The target is a bacterial YlxR domain-containing protein.

Target sequence: MSRKHVPIRFCVGCGKRSPKQELIRIRVDAKGSLVVGEQGEGRGAYLHNDPSCWEAFGARKGLVRSLRRSVERDVRQALVRKLAGTAKQD

Starting nanobody, numbered sequentially along the chain: QVQLVESGGGLVRTGGSLRLSCAASGSIFGRFFMKWYRQAPGLQREWIATIGSSGGVMYASSVEGRFTGSRENEETVYLYLNNLEPEDTAVYYCEVVEVRTFRSYWGQGTQVTVSS

Every structure and outcome here reflects how a computational model saw the interface, and none was measured in a lab.

The G30R mutant, modelled with the target, seemed no different as a binder from the starting design. In the nanobody's CDR1, neither Gly30 nor the arginine replacing it held a steady contact, so the new charge had no partner. The binder's Ser53 gained a hydrogen bond to target Asn49, to no evident benefit, and the starting design remained the parent.

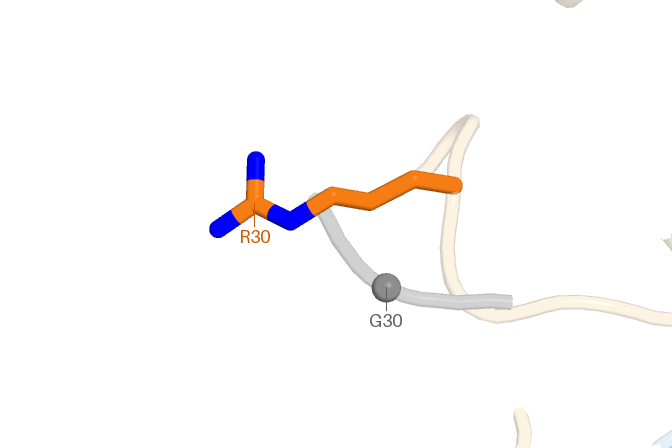
The G30R change, with no target residue near enough to draw; close-ups show old side chains in gray, new ones in orange and target residues in blue. Here and below, any dashes link polar atoms that lie close in one sampled model; the text follows the consensus of the predictions, so the two can differ.

For K35N in CDR1 with G56D in CDR2, the predicted effect on binding was unfavorable. Lys35 had hydrogen-bonded to the backbone of target Lys82 and Leu83 and lain against Ala84 and Gly85, while Gly56 only grazed Asp50 and Pro51. The mutant could not be placed reliably and was dropped. Asparagine may have been too short to reach that backbone, or the new aspartate may have been repelled by Asp50.

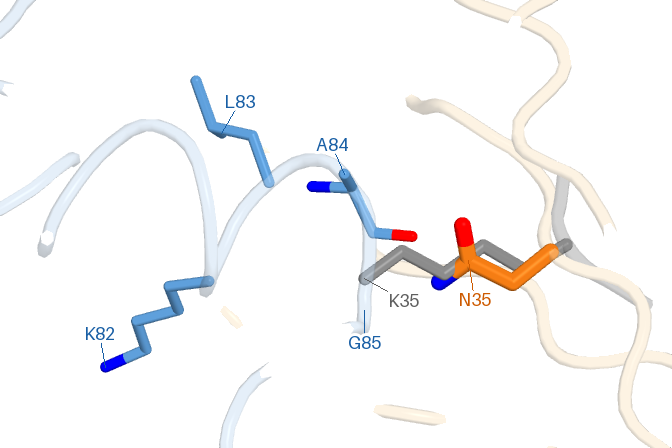
K35N overlaid on the parent's pose, with target Lys82, Leu83, Ala84 and Gly85.

After S54N and G55M, both in CDR2, predicted binding was reduced. Ser54 had hydrogen-bonded to target Asp50, with Gly55 just brushing the same residue, and the mutant had no dependable pose. Larger side chains could have disturbed the turn around Asp50, though either change might have been responsible. Neither was kept.

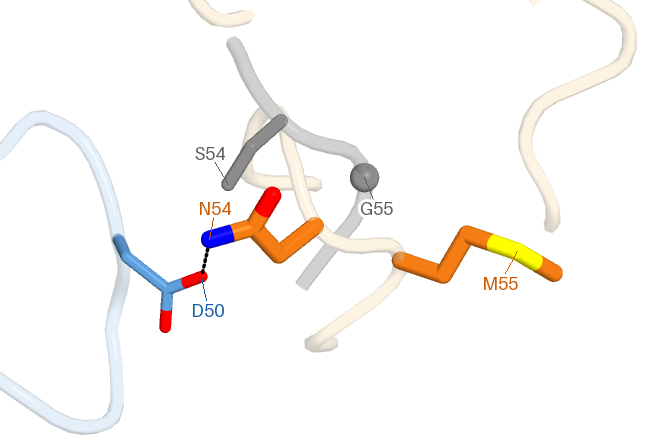
S54N and G55M beside target Asp50.

Introduced together into CDR2, T50R, G55A and V57D severely impaired modelled binding. Thr50 had rested against target Trp54 and Ala84 and hydrogen-bonded to the Ala84 backbone, whereas Gly55 and Val57 were only marginally in contact with Asp50 and Pro51, respectively. No convincing complex emerged, and the parent stood. A long, charged arginine in the snug, largely nonpolar site of Thr50 was a plausible cause, but it was never tested alone.

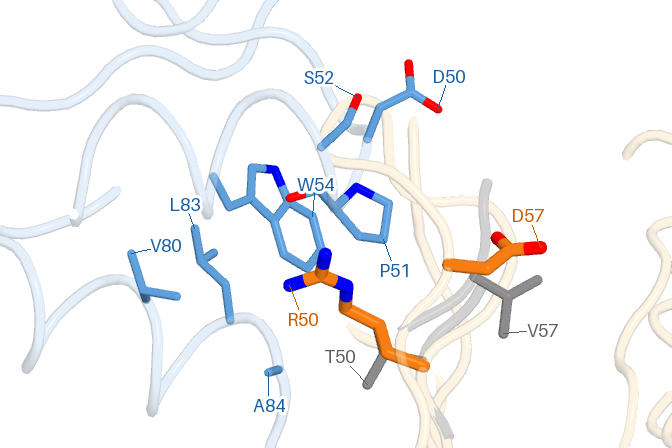
T50R and V57D overlaid on the parent's pose, near target Asp50, Pro51, Trp54 and Ala84.

With F33S in CDR1 and G56V in CDR2, the nanobody was expected to bind much like the parent. Phe33 had covered target Ile24, Asn49 and Trp54, but serine merely skimmed Asn49, and the binder's Lys35 lost its bond to the Lys82 backbone. Meanwhile Val56 settled against Pro51, which glycine had hardly reached. That nonpolar contact may have offset the missing ring, or the ring may have mattered less than it appeared to. The pair was not carried forward.

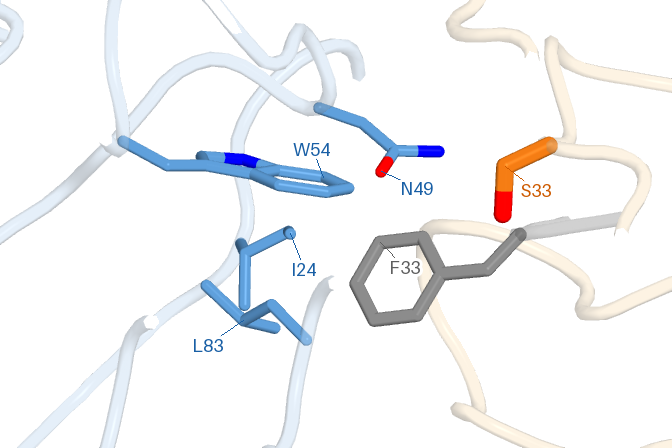
F33S with target Ile24, Asn49, Trp54 and Leu83.

The mutant carrying R31T in CDR1 and F102Y in CDR3 appeared in the model to be a weaker binder. Arg31 had leaned on target Glu22, and Phe102 had nestled among Val36, Lys82 and Leu83. The mutant's placement was uncertain, and it was set aside. A tyrosine hydroxyl might sit poorly in that greasy patch, but removing a positive charge near Glu22 could also have cost something.

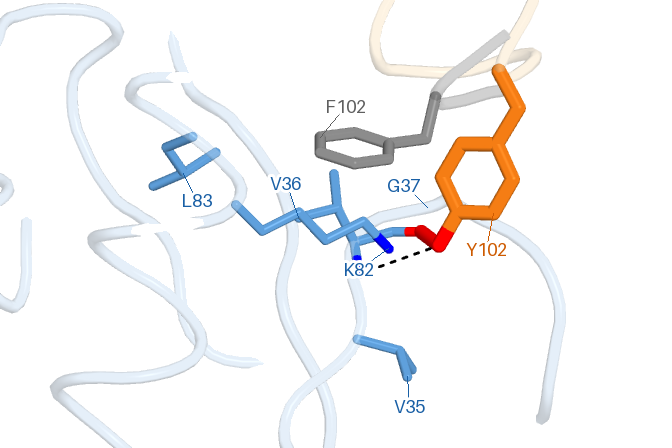
F102Y with target Val36, Lys82, Leu83 and their neighbours.

For F102V alone, the computed effect on binding was unfavorable. With valine replacing the ring that had spanned target Val36, Lys82 and Leu83, the model found no reliable arrangement. Since valine is also hydrophobic, this suggested that the site needed size and shape as well, to bridge the strand bearing Val36 and the helix bearing Leu83. Phe102 stayed.

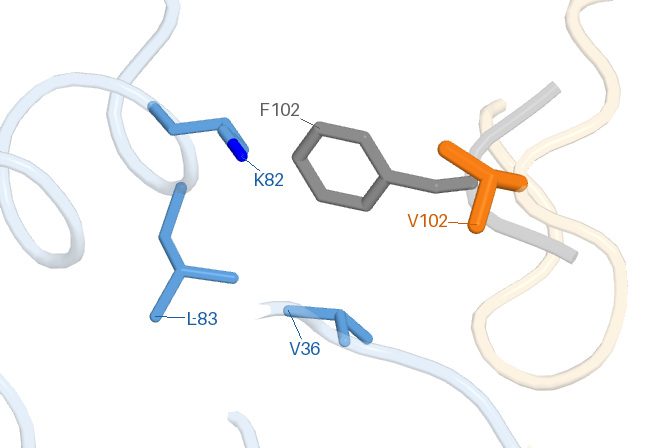
F102V with target Val36, Lys82 and Leu83.

After S54L in CDR2, predicted binding improved. Serine had offered a hydrogen bond to target Asp50; leucine instead lay against His48 and Asp50 and bonded to Asp50 through its backbone. The backbones of the binder's Gly55 and Gly56 also gained hydrogen bonds to Asp50. Leucine probably covered more surface while letting the turn cradle the aspartate, a common role for backbone amides. This apparently outweighed losses elsewhere: Lys35 gave up its bond to target Lys82, and framework Trp47 its hydrogen bond and packing with Ala84. The S54L mutant became the parent.

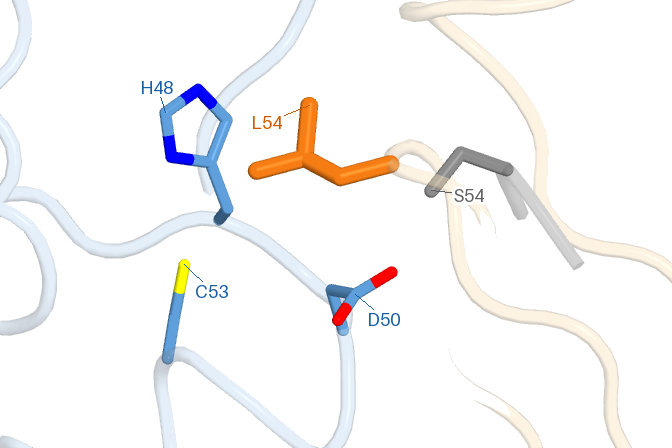
S54L with target His48, Asp50 and Cys53.

Placed in this parent, G52Y in CDR2 and R100W in CDR3 impaired modelled binding. Gly52 had lain at the fringe of target Asn49, Asp50 and Pro51, while tyrosine pressed against Asp50, Pro51, Trp54 and Ala87. Trp100 met Val36 and Glu38, where arginine had contacted Gln21. The nanobody shifted, bringing its Phe33 against target Thr86, but Gly55 and Gly56 lost their bonds to Asp50 and Met58 left Pro51. The added bulk seemed to have bought new contacts by displacing more useful ones, and the mutant was dropped.

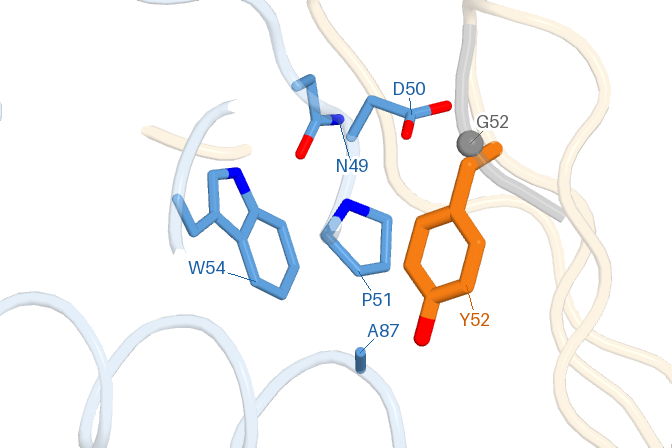
G52Y with target Asn49, Asp50, Pro51, Trp54 and Ala87.

With L54F and G56F in CDR2, the nanobody was predicted to be a much weaker binder. Leu54 had fitted against target His48 and Asp50, and both replaced residues had made backbone hydrogen bonds to Asp50. No trustworthy pose remained, so neither change was kept. Valine at 56 had been tolerated in an earlier background, but the two aromatic rings may have been more than this turn could accommodate.

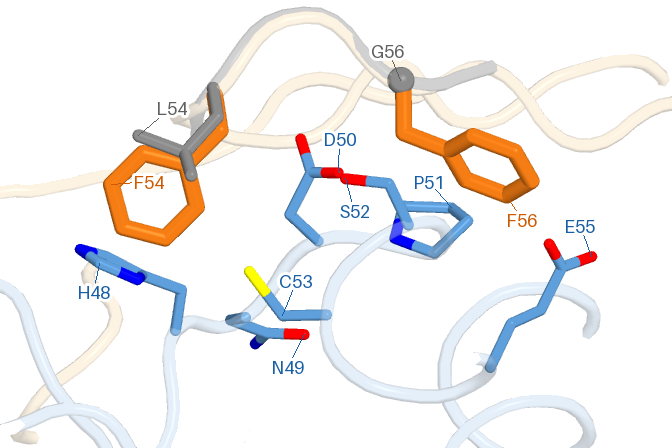
L54F and G56F overlaid on the parent's pose, near target His48, Asn49, Asp50 and Pro51.

The mutant combining R31Y in CDR1, G52L in CDR2 and E95D in CDR3 came out of the modelling as a far weaker binder. Arg31 had lain against target Gln21, Gly52 close to Asn49, Asp50 and Pro51, and Glu95 at the very edge of Asp90. The complex was left poorly defined, and the parent was retained. As with tyrosine, leucine at 52 may have intruded where the chains approached closely, although the other changes could have contributed.

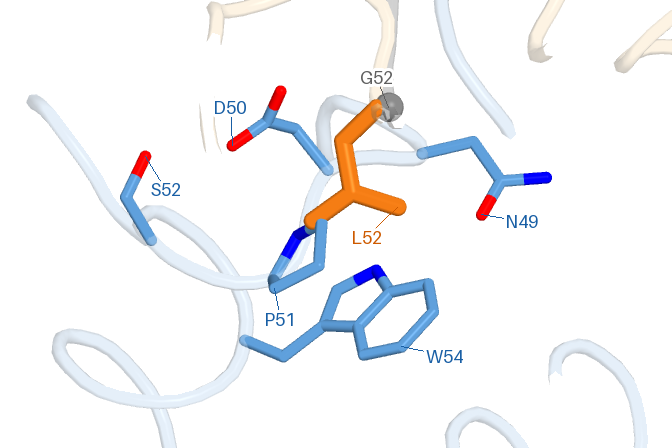
G52L overlaid on the parent's pose, with target Asn49, Asp50, Pro51 and Trp54.

For S53G in CDR2, the predicted effect on binding was negligible. Ser53 had bonded to the target Asn49 backbone through both its side chain and its main chain, and its main chain also bonded to Asp50. Glycine kept only the main-chain link to Asn49, which suggested that the hydroxyl was dispensable. The parent was unchanged.

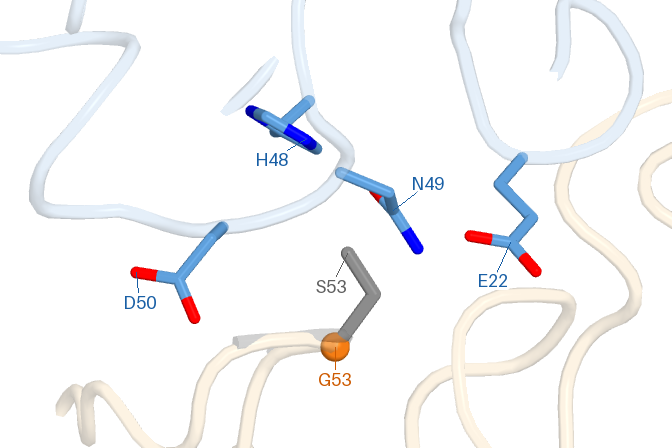
S53G with target Glu22, His48, Asn49 and Asp50.

After R100K in CDR3, computed binding was essentially unchanged. Arginine had rested against target Gln21, and lysine lay against Glu38 instead. Both are long, flexible and positive, so the exchange was probably an even one, and it was not adopted here.

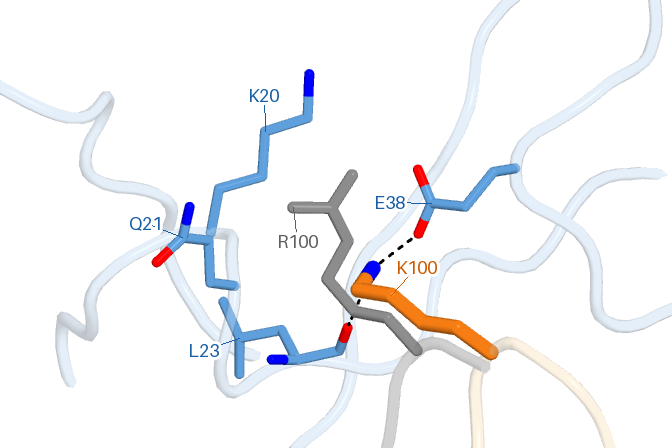
R100K with target Lys20, Gln21, Leu23 and Glu38.

Brought into the parent together, G30R and F32Y in CDR1 and S53G in CDR2 strengthened modelled binding. Where Gly30 had scarcely reached target Glu22, Arg30 lay along it and formed a salt bridge. Phe32 had held no steady contact, but Tyr32 hydrogen-bonded to Asn49 through its backbone. Gly53 preserved the main-chain bonds to Asn49 and Asp50, and framework Trp47 recovered its hold on Ala84 and contacted Gly85. G30R had been neutral in the starting design and S53G neutral in this parent, so the gain could have come from F32Y or from the combination, which may have positioned CDR1 for the salt bridge. This mutant became the parent.

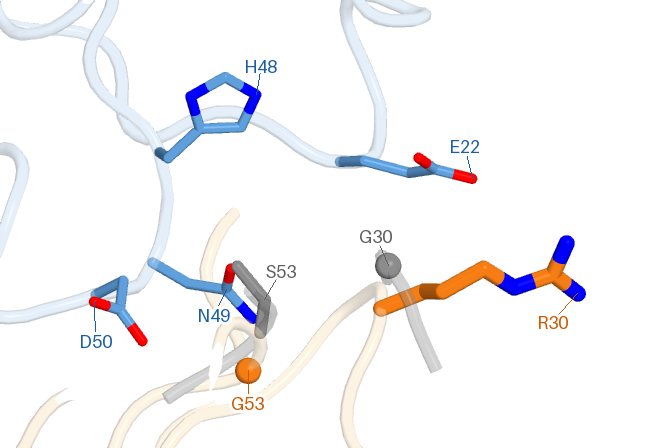
S53G and G30R with target Glu22, His48, Asn49 and Asp50.

With R30Q in CDR1 and G52D and G56L in CDR2, the nanobody was expected to bind far more weakly. Arg30 had paired with target Glu22, Gly52 had bordered Asn49, Asp50 and Pro51, and the Gly56 backbone had bonded to Asp50. The mutant had no credible placement and was discarded. Glutamine could not form the salt bridge, aspartate put a like charge near Asp50, and leucine added bulk to the turn; any of these could have mattered.

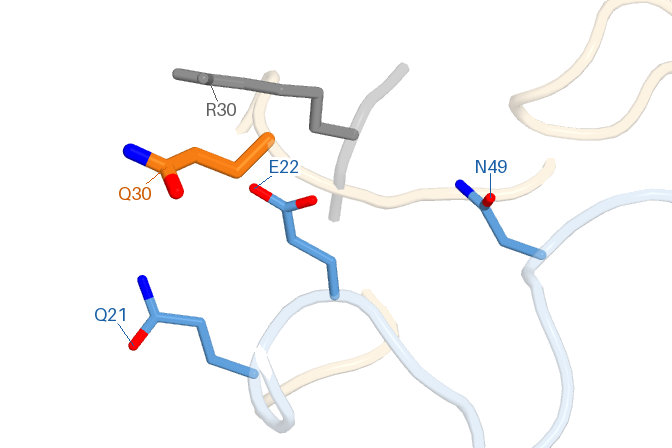
R30Q overlaid on the parent's pose, with target Gln21, Glu22 and Asn49.

The mutant with V99I and R100K in CDR3, modelled with the target, seemed a stronger binder. Ile99 kept valine's contacts with target Glu22, Leu23 and Ile24 but not Asn49. In this parent, Arg100 had hydrogen-bonded to the Lys20 and Leu23 backbones, contacted Gln21 and formed a salt bridge with Glu38, while lying close to the positive charge of Lys20. Lys100 retained those bonds and the Gln21 contact without that close approach, and the binder's Thr50 gained contact with Pro51. Less repulsion or a fuller fit by isoleucine could explain the gain, but R100K had been neutral earlier and V99I was never tested alone. Both were kept.

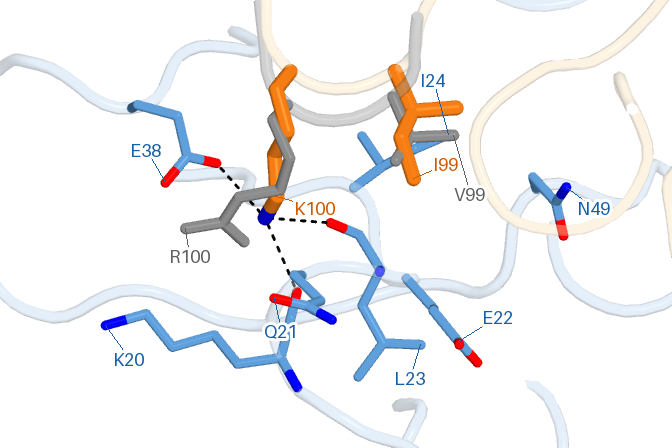
R100K and V99I with target Lys20, Gln21, Glu22, Leu23, Ile24 and Glu38.

That mutant was the best overall. Carrying G30R, F32Y, S53G, S54L, V99I and R100K, it had a confidently modelled interface and was predicted to bind far better than the starting design.

Final sequence: QVQLVESGGGLVRTGGSLRLSCAASGSIFRRYFMKWYRQAPGLQREWIATIGGLGGVMYASSVEGRFTGSRENEETVYLYLNNLEPEDTAVYYCEVVEIKTFRSYWGQGTQVTVSS

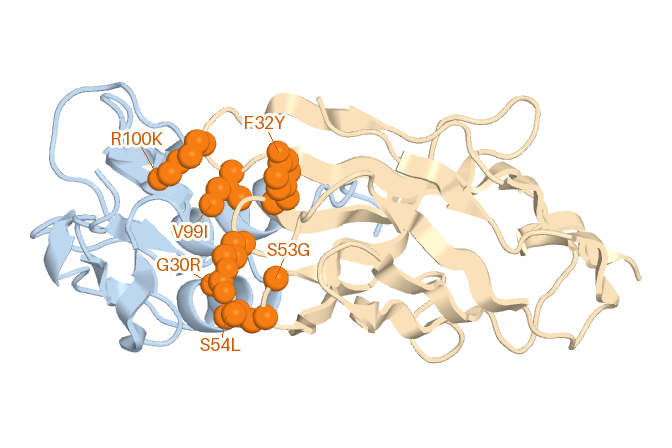
The final complex, with the target in pale blue, the binder in pale orange and the side chains that differ from the start as orange spheres.

The predictions favored a binder that gripped the target's Asn49 and Asp50 loop mainly through backbone hydrogen bonds, from CDR1 and from CDR2 positions 53 to 56. Leucine at 54, against target His48, was the only change to help on its own. Glycine was the safest choice at 52, 55 and 56. Every mutant that replaced Gly52 or Gly55 fared worse, as did those with aspartate, leucine or phenylalanine at 56, though always alongside other changes.

Around that loop, the favored design supplied nonpolar surface: Phe102 against target Ile24, Val36 and Leu83, Ile99 against Leu23 and Ile24, and Thr50, Met58 and Trp47 along the patch running from Pro51 and Trp54 to Ala84. Phe33 also met Trp54, but its importance was less certain. Long, positive side chains served the polar sites, with Arg30 pairing with target Glu22, Lys100 with Glu38, and Lys35 reaching the Leu83 backbone. The predictions argued against shrinking Phe102 and, more tentatively, against shortening Lys35, putting arginine at 50, or adding aromatic bulk or negative charge around target Asp50.